Q: The target is a Knr4/Smi1-like domain-containing protein: MSKFNHYTVIPNIHTQSSELVLPSVEDINNCEQVLNFNFEEDYKTYILQYGVGILGGTYIRIYAPNRMITERKEWLERVTQYYFWDDGKDVLTKEQVLEGICIGDTFDGDEIIFYNNTYFVLPRHEENIYALGNNLYDAIEWLCTKGILTEAFPEREFEPFNE

The starting minibinder is: MIRRRRVVREDGRVFLISVRYEPEDDDVFIRGVVIREVGPDGSPEDFAEMDPQIVPLEERDERIEELLERAEEIIEEILRRR

This is the structural model for those sequences.
Amino acid sequence: MSKFNHYTVIPNIHTQSSELVLPSVEDINNCEQVLNFNFEEDYKTYILQYGVGILGGTYIRIYAPNRMITERKEWLERVTQYYFWDDGKDVLTKEQVLEGICIGDTFDGDEIIFYNNTYFVLPRHEENIYALGNNLYDAIEWLCTKGILTEAFPEREFEPFNE
Amino acid sequence: MIRRRRVVREDGRVFLISVRYEPEDDDVFIRGVVIREVGPDGSPEDFAEMDPQIVPLEERDERIEELLERAEEIIEEILRRR
């Protein structure tokens, strides 16, 4: 039984379709090989169940594996040149951040990374770094309920989008 | 801290209004109001902003509500000026 079963799919606002855009297991395995890491189990469950889209009333976007591959080099260059999370150095050093995989973002521009079996957020408007937990379900709940980056909200609506 | 409001127009365009604020003693510093549109692929697209301001803490919720309503008006004003 998936931890994510209580999330509600809503139709895409443009197409009125609730059809999900799912990666394959091969996409997941290829990403792990190319980027030399292993996804956490909840990520695989989530992305194979819901796929590409926006969760939480237009808030959280979890990337499909192919996007992580194609955007890897540009992400590394930008973070290297424009690193500003100096207050988070006791959570992750810059070197550790650059070893992390960017696996999603929020609509406010916060970036979600996966490093050493733990999820972290790199906030758009803070110099801190926050640990979100060791599984995707807890990471999503932190972002939606902790009240640190945004006011807490209960919605767990998933709107599929075709990237 | 960010308070968000999602706006769905009859024409199917979707906007997210984000009011970022920080408490400072007896005041609240509203750092900005950012309006983004949800693009065709779900990506955030910058649309408009409103200036920062400082208000008394006891006025926080009323002022944020006013800013959210004003942001909705700004969306409509911009779209009508085409």

A: All structures and outcomes here come from computational prediction and may not reflect real binding.

Q: In the binder's first strand, I2 lies against the target's D108 and T150, R3 forms a salt bridge with its E151, and R4 contacts its G57 and Y59. Will I2->K, R3->Y and R4->K together let the binder engage the target more strongly?

A: No, much less strongly, by prediction. The design has no reliable docked position, so its contacts cannot be read. Tyrosine lacks arginine's charge and lysine offers fewer hydrogen bonds, but neither explanation is tested separately.

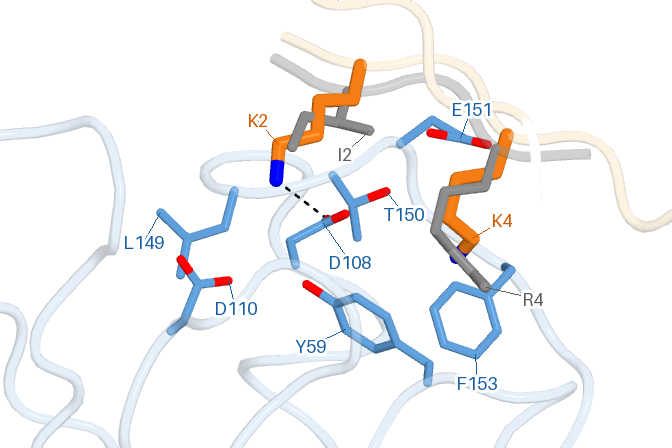
I2->K and R4->K near the target's Y59, D108, T150 and E151, with old side chains gray, new ones orange and target residues blue. In every panel, a dashed line is a polar contact in that particular model; the text goes by what most predictions agree on, which may be fewer bonds.

Q: Besides R3's salt bridge, the binder's V8 rests on the target's I13, and its S43 hydrogen-bonds to the target's R61. Could R3->E, V8->A and S43->H boost predicted binding?

A: No, they are expected to reduce it sharply, and the binder's placement is uncertain. Glutamate may repel the target's E151, though the other substitutions could also contribute.

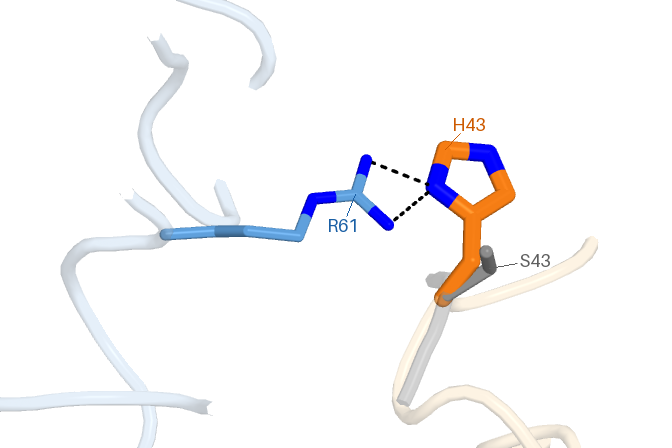
S43->H beside the target's R61.

Q: G39, in the binder's third strand, only grazes the target's H14 and F161. What's the verdict on G39->V?

A: Unfavorable: much weaker predicted binding. Valine makes no better contact. Elsewhere, the binder's I2 loses a backbone hydrogen bond to the target's L149, and R4 trades the target's G57 for D108 and T150. Glycine may allow a backbone shape that branched valine disturbs.

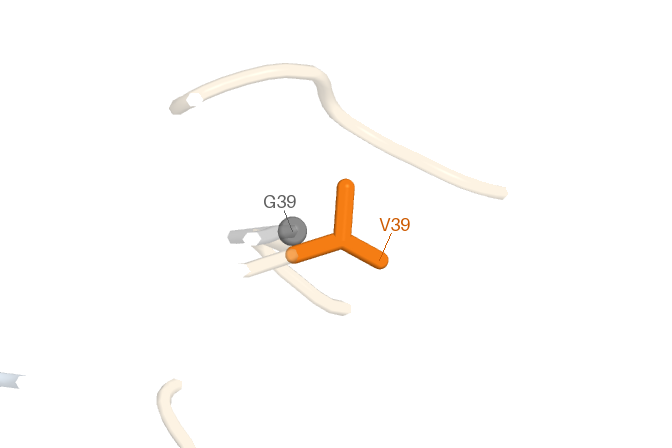
G39->V, with no target residue close enough to draw.

Q: The binder's I2 touches the target's D108 and T150, while its backbone hydrogen-bonds to L149, T150 and E151. Is I2->T predicted to be affinity-enhancing, affinity-reducing or affinity-neutral?

A: Affinity-neutral in the model, so the parent sequence stays. Threonine gives up the target's D108 but keeps the backbone bonds and adds a side-chain hydrogen bond to L149's backbone. Both residues suit strands, and backbone pairing probably matters most here.

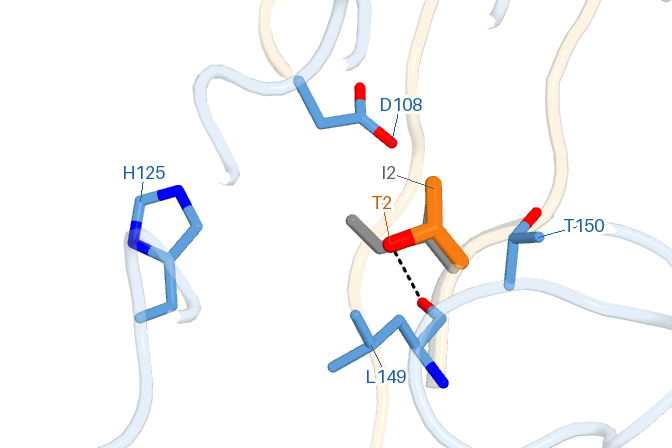
I2->T among the target's D108, H125, L149 and T150.

Q: M1 begins the binder's first strand, against the target's G147, T150 and E151. Would M1->I be worth keeping for binding?

A: Yes, predicted binding improves, and this becomes the parent sequence. Isoleucine retains only the target's E151, and the binder's I2 loses side-chain contact with T150, while V38 gains the target's T58. These contacts don't explain the gain well; isoleucine's preference for strands may steady the pairing segment.

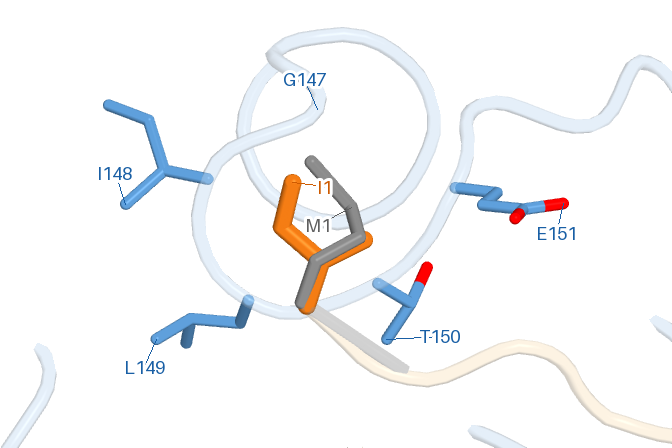
M1->I near the target's G147, T150 and E151.

Q: The binder's R4 now hydrogen-bonds to the backbone of the target's G57 and T58. Its Y21 bonds to the target's E151, and its E37 skims F107. Will R4->I, Y21->V and E37->I strengthen engagement?

A: No, it is predicted to be far weaker. I4 just brushes the target's E151, and V21 and I37 find no lasting partner. The binder shifts, with R3 reaching the target's E126 and I2 losing its backbone bond to L149. Removing polar anchors at positions 4 and 21 plausibly lets it slide.

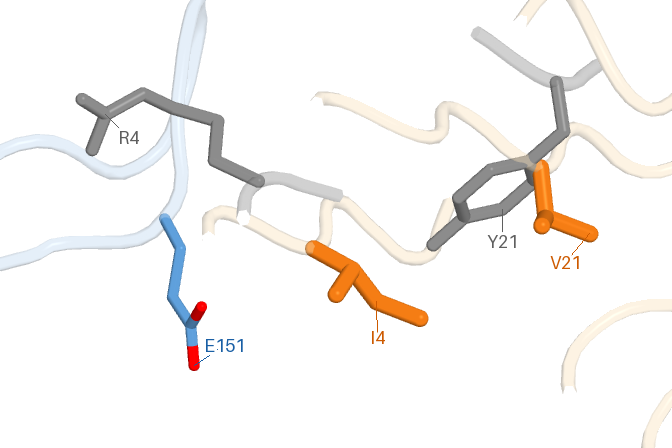
R4->I and Y21->V near the target's E151, with the old binder overlaid on the new pose.

Q: In the binder's second strand, L16 rests on the target's T58 and F107, and S18 hydrogen-bonds to D108. The binder's G42 lies loosely near the target's I54, R61, F107 and F161. Could L16->F, S18->Y and G42->L boost modelled affinity?

A: No, they are predicted to lower it greatly. F16 meets the target's T58, Y18 its F107, and L42 its I54 and F161. However, position 18 loses its bond to the target's D108, as does S43 to R61. The combined bulk may displace useful polar contacts.

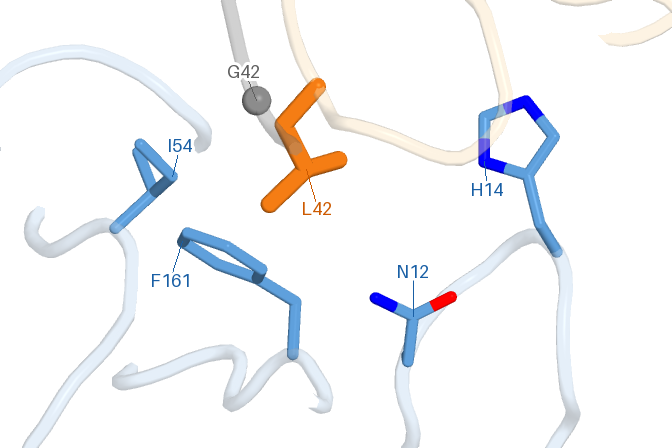
G42->L near the target's H14, I54 and F161.

Q: D41, in a binder loop, has only glancing contact with the target's R61 and F161. What's the verdict on D41->Y?

A: Unfavorable: weaker modelled binding. Tyrosine settles against the target's N162, while the binder's R4 leaves the G57 and T58 backbone for D108 and T150. Aspartate may suit this loop, or the nearby positive charge of the target's R61, better than a ring does.

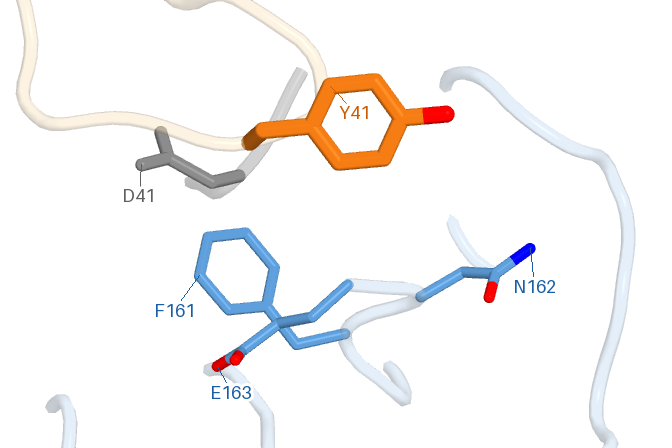
D41->Y beside the target's F161, N162 and E163.

Q: How would you categorise L16->N, replacing the binder leucine that touches the target's T58 and F107?

A: Affinity-neutral, by prediction, so it is not adopted. Asparagine still touches the target's F107 but not T58. The binder's R6 gains contact with the target's G57, and V8 loses I13. Position 16 apparently does not need a hydrophobic side chain.

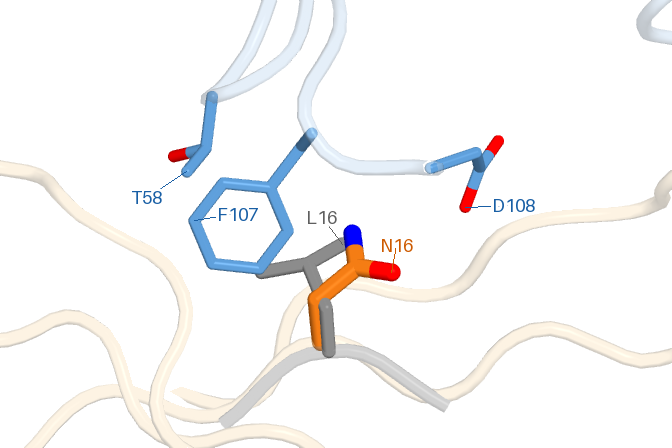
L16->N near the target's T58, F107 and D108.

Q: The binder's R3 pairs with the target's E151, R4 with the G57 and T58 backbone, and R6 with T58 and E159. Would R3->E, R4->N and R6->Q be worth adopting?

A: No, predicted binding declines steeply, and no dependable binding arrangement emerges. The strand loses much of its positive charge beside acidic target residues, and shorter side chains may miss their partners. The individual effects cannot be separated.

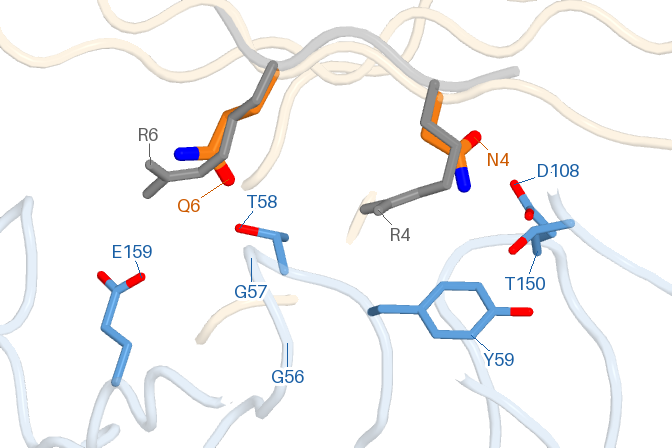
R4->N and R6->Q near the target's G57, T58, Y59 and E159, with the variant overlaid on the earlier design's pose.

Q: F47, in the binder's fourth strand, makes no consistent contact with the target. Will F47->L let the binder engage more strongly?

A: No, the prediction is for weaker engagement. Leucine also stays clear of the target, so contacts offer no explanation. The ring may support the binder's own fold.

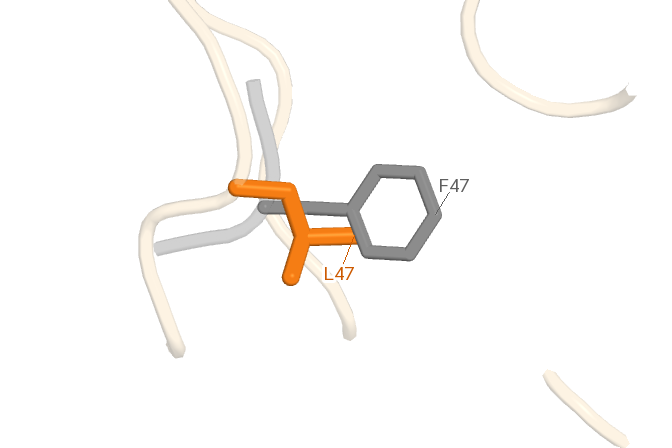
F47->L, with no target residue near enough to show.

Q: R20, in the binder's second strand, lies against the target's H125. Could R20->F boost predicted binding?

A: No, it is predicted to reduce binding substantially. Phenylalanine still meets the target's H125, while the binder's L16 loses T58 and I2 regains T150. Contact with the histidine seems insufficient; arginine's charge or hydrogen bonding may matter near the target's acidic D108.

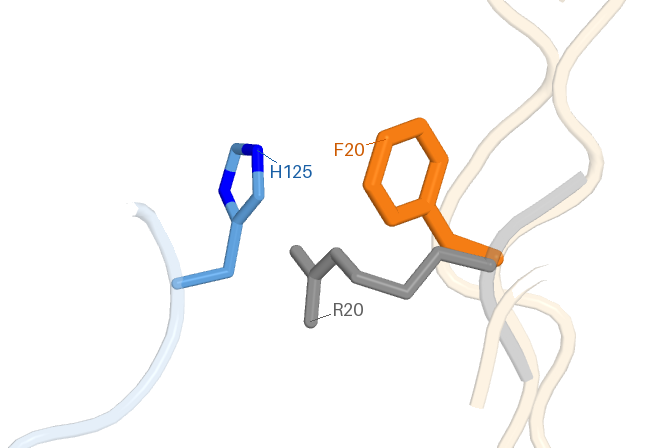
R20->F beside the target's H125.

Q: The binder's V14, in its second strand, rests on the target's I13, while its loop residues D26 and R82 have no regular target partner. What's the verdict on V14->A, D26->E and R82->Q?

A: Favorable: stronger predicted binding, and all three enter the parent sequence. Alanine only grazes the target's I13, E26 and Q82 remain off the interface, and the binder's R6 gains contact with the target's G57. A smaller residue 14 might let the sheet settle better, but no substitution can be credited alone.

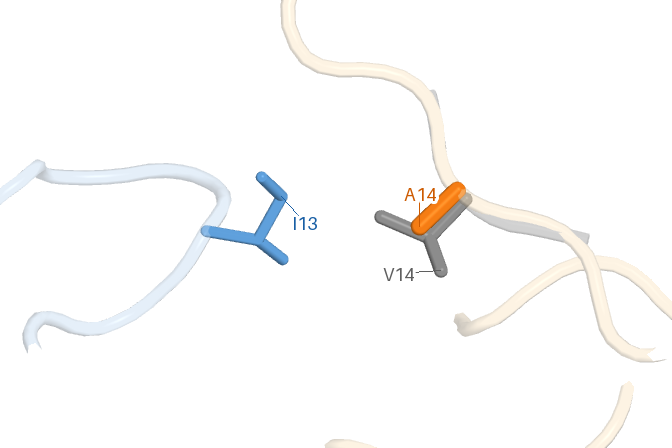
V14->A beside the target's I13.

Q: In this parent sequence, L16 still touches the target's T58 and F107. Does L16->T enhance computed affinity, reduce it or leave it level?

A: Affinity is expected to stay level, and leucine is retained. Threonine keeps both contacts. The binder's R36 gains a salt bridge with the target's D108, while S43 loses its bond to R61. As with asparagine, a modest polar side chain seems acceptable here.

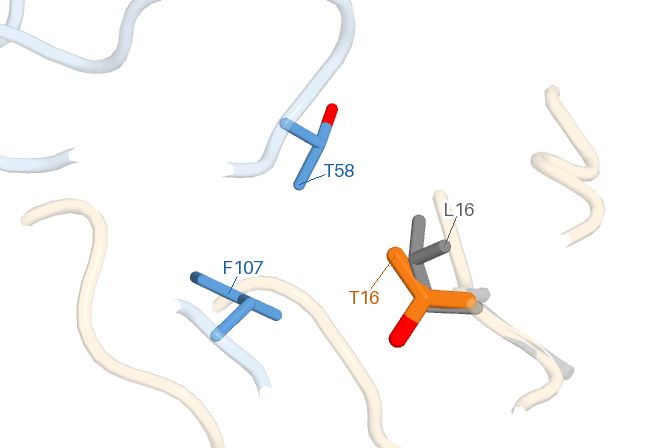
L16->T against the target's T58 and F107.

Q: The binder's R20 now hydrogen-bonds to the target's H125 as well as lying against it. Would R20->Y be worth keeping?

A: No, computed binding declines. Tyrosine stays against the target's H125 but hydrogen-bonds to D108 instead. The binder's R6 and R36 gain salt bridges, while R6 loses the target's G57 and L16 loses T58. The hydroxyl may explain a milder loss than with phenylalanine, although the parent sequences differ. Neither ring supplies arginine's charge.

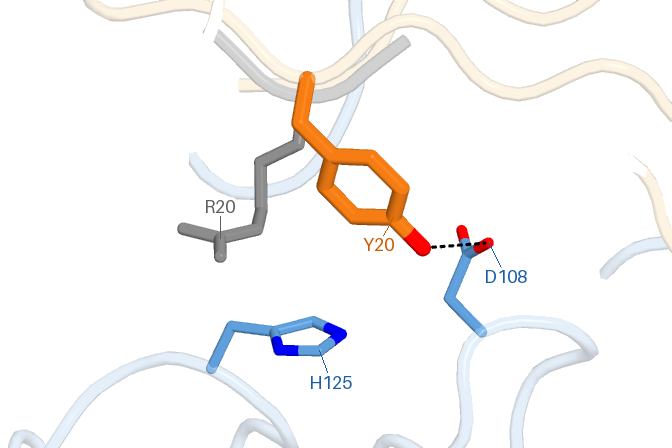
R20->Y near the target's D108 and H125.

Q: The binder's A14 lightly touches the target's I13, while P52 in a loop and R70 in the helix have no stable target contact. Will A14->V, P52->G and R70->E strengthen engagement?

A: No, predicted engagement is much weaker. Valine contacts the target's I13 and H14, and G52 and E70 stay off the interface. The binder's R4 loses its bonds to the target's G57 and T58 backbone, gaining T150. Earlier parent sequences accommodated valine, so a looser loop or reversed helix charge may contribute.

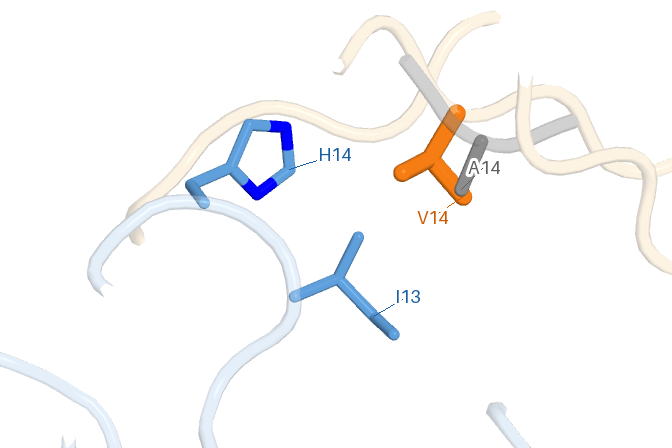
A14->V beside the target's I13 and H14.

Q: Which design is best overall?

A: The one carrying M1->I, V14->A, D26->E and R82->Q. Its predicted binding is far better than the start's, and its interface is modelled with confidence: IIRRRRVVREDGRAFLISVRYEPEDEDVFIRGVVIREVGPDGSPEDFAEMDPQIVPLEERDERIEELLERAEEIIEEILRRQ

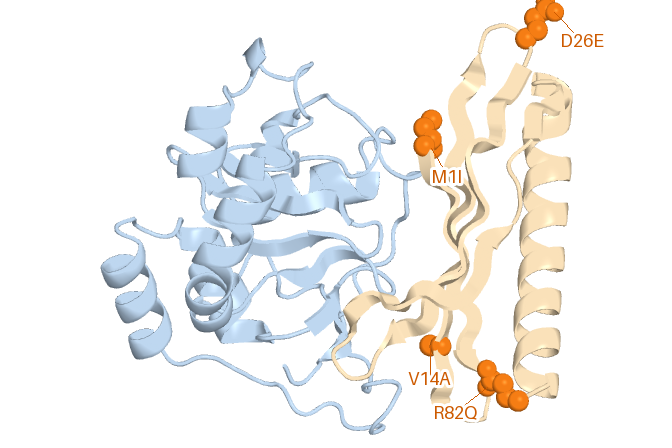
The final complex, with the target pale blue, the binder pale orange and side chains that differ from the start as orange spheres.

Q: What does this target want from a binder?

A: The predictions favor a first strand that pairs with the target's backbone from L149 to E151, with isoleucine at binder position 1 and isoleucine or threonine at 2. They also favor keeping the arginines together: R3 for the target's E151, R4 for the G57 and T58 backbone, and R6 for T58 and a nearby glutamate, E157 in the best design. These were only replaced in combinations. Binder position 20, beside the target's H125, prefers arginine to either ring tried.

The modelled interface also uses polar bonds from the binder's S18, Y21 and S43 to the target's D108, E151 and R61, respectively. The binder's L16, R36, V38 and P44 surround the target's F107, and its V8 meets I13. Position 16 accepts leucine, asparagine or threonine, and alanine suffices at 14.

The predictions argue against stripping the first strand's positive charge, trading polar bonds for bulk, or placing valine at 39, tyrosine at 41 or leucine at 47, even though those positions touch the target little or not at all.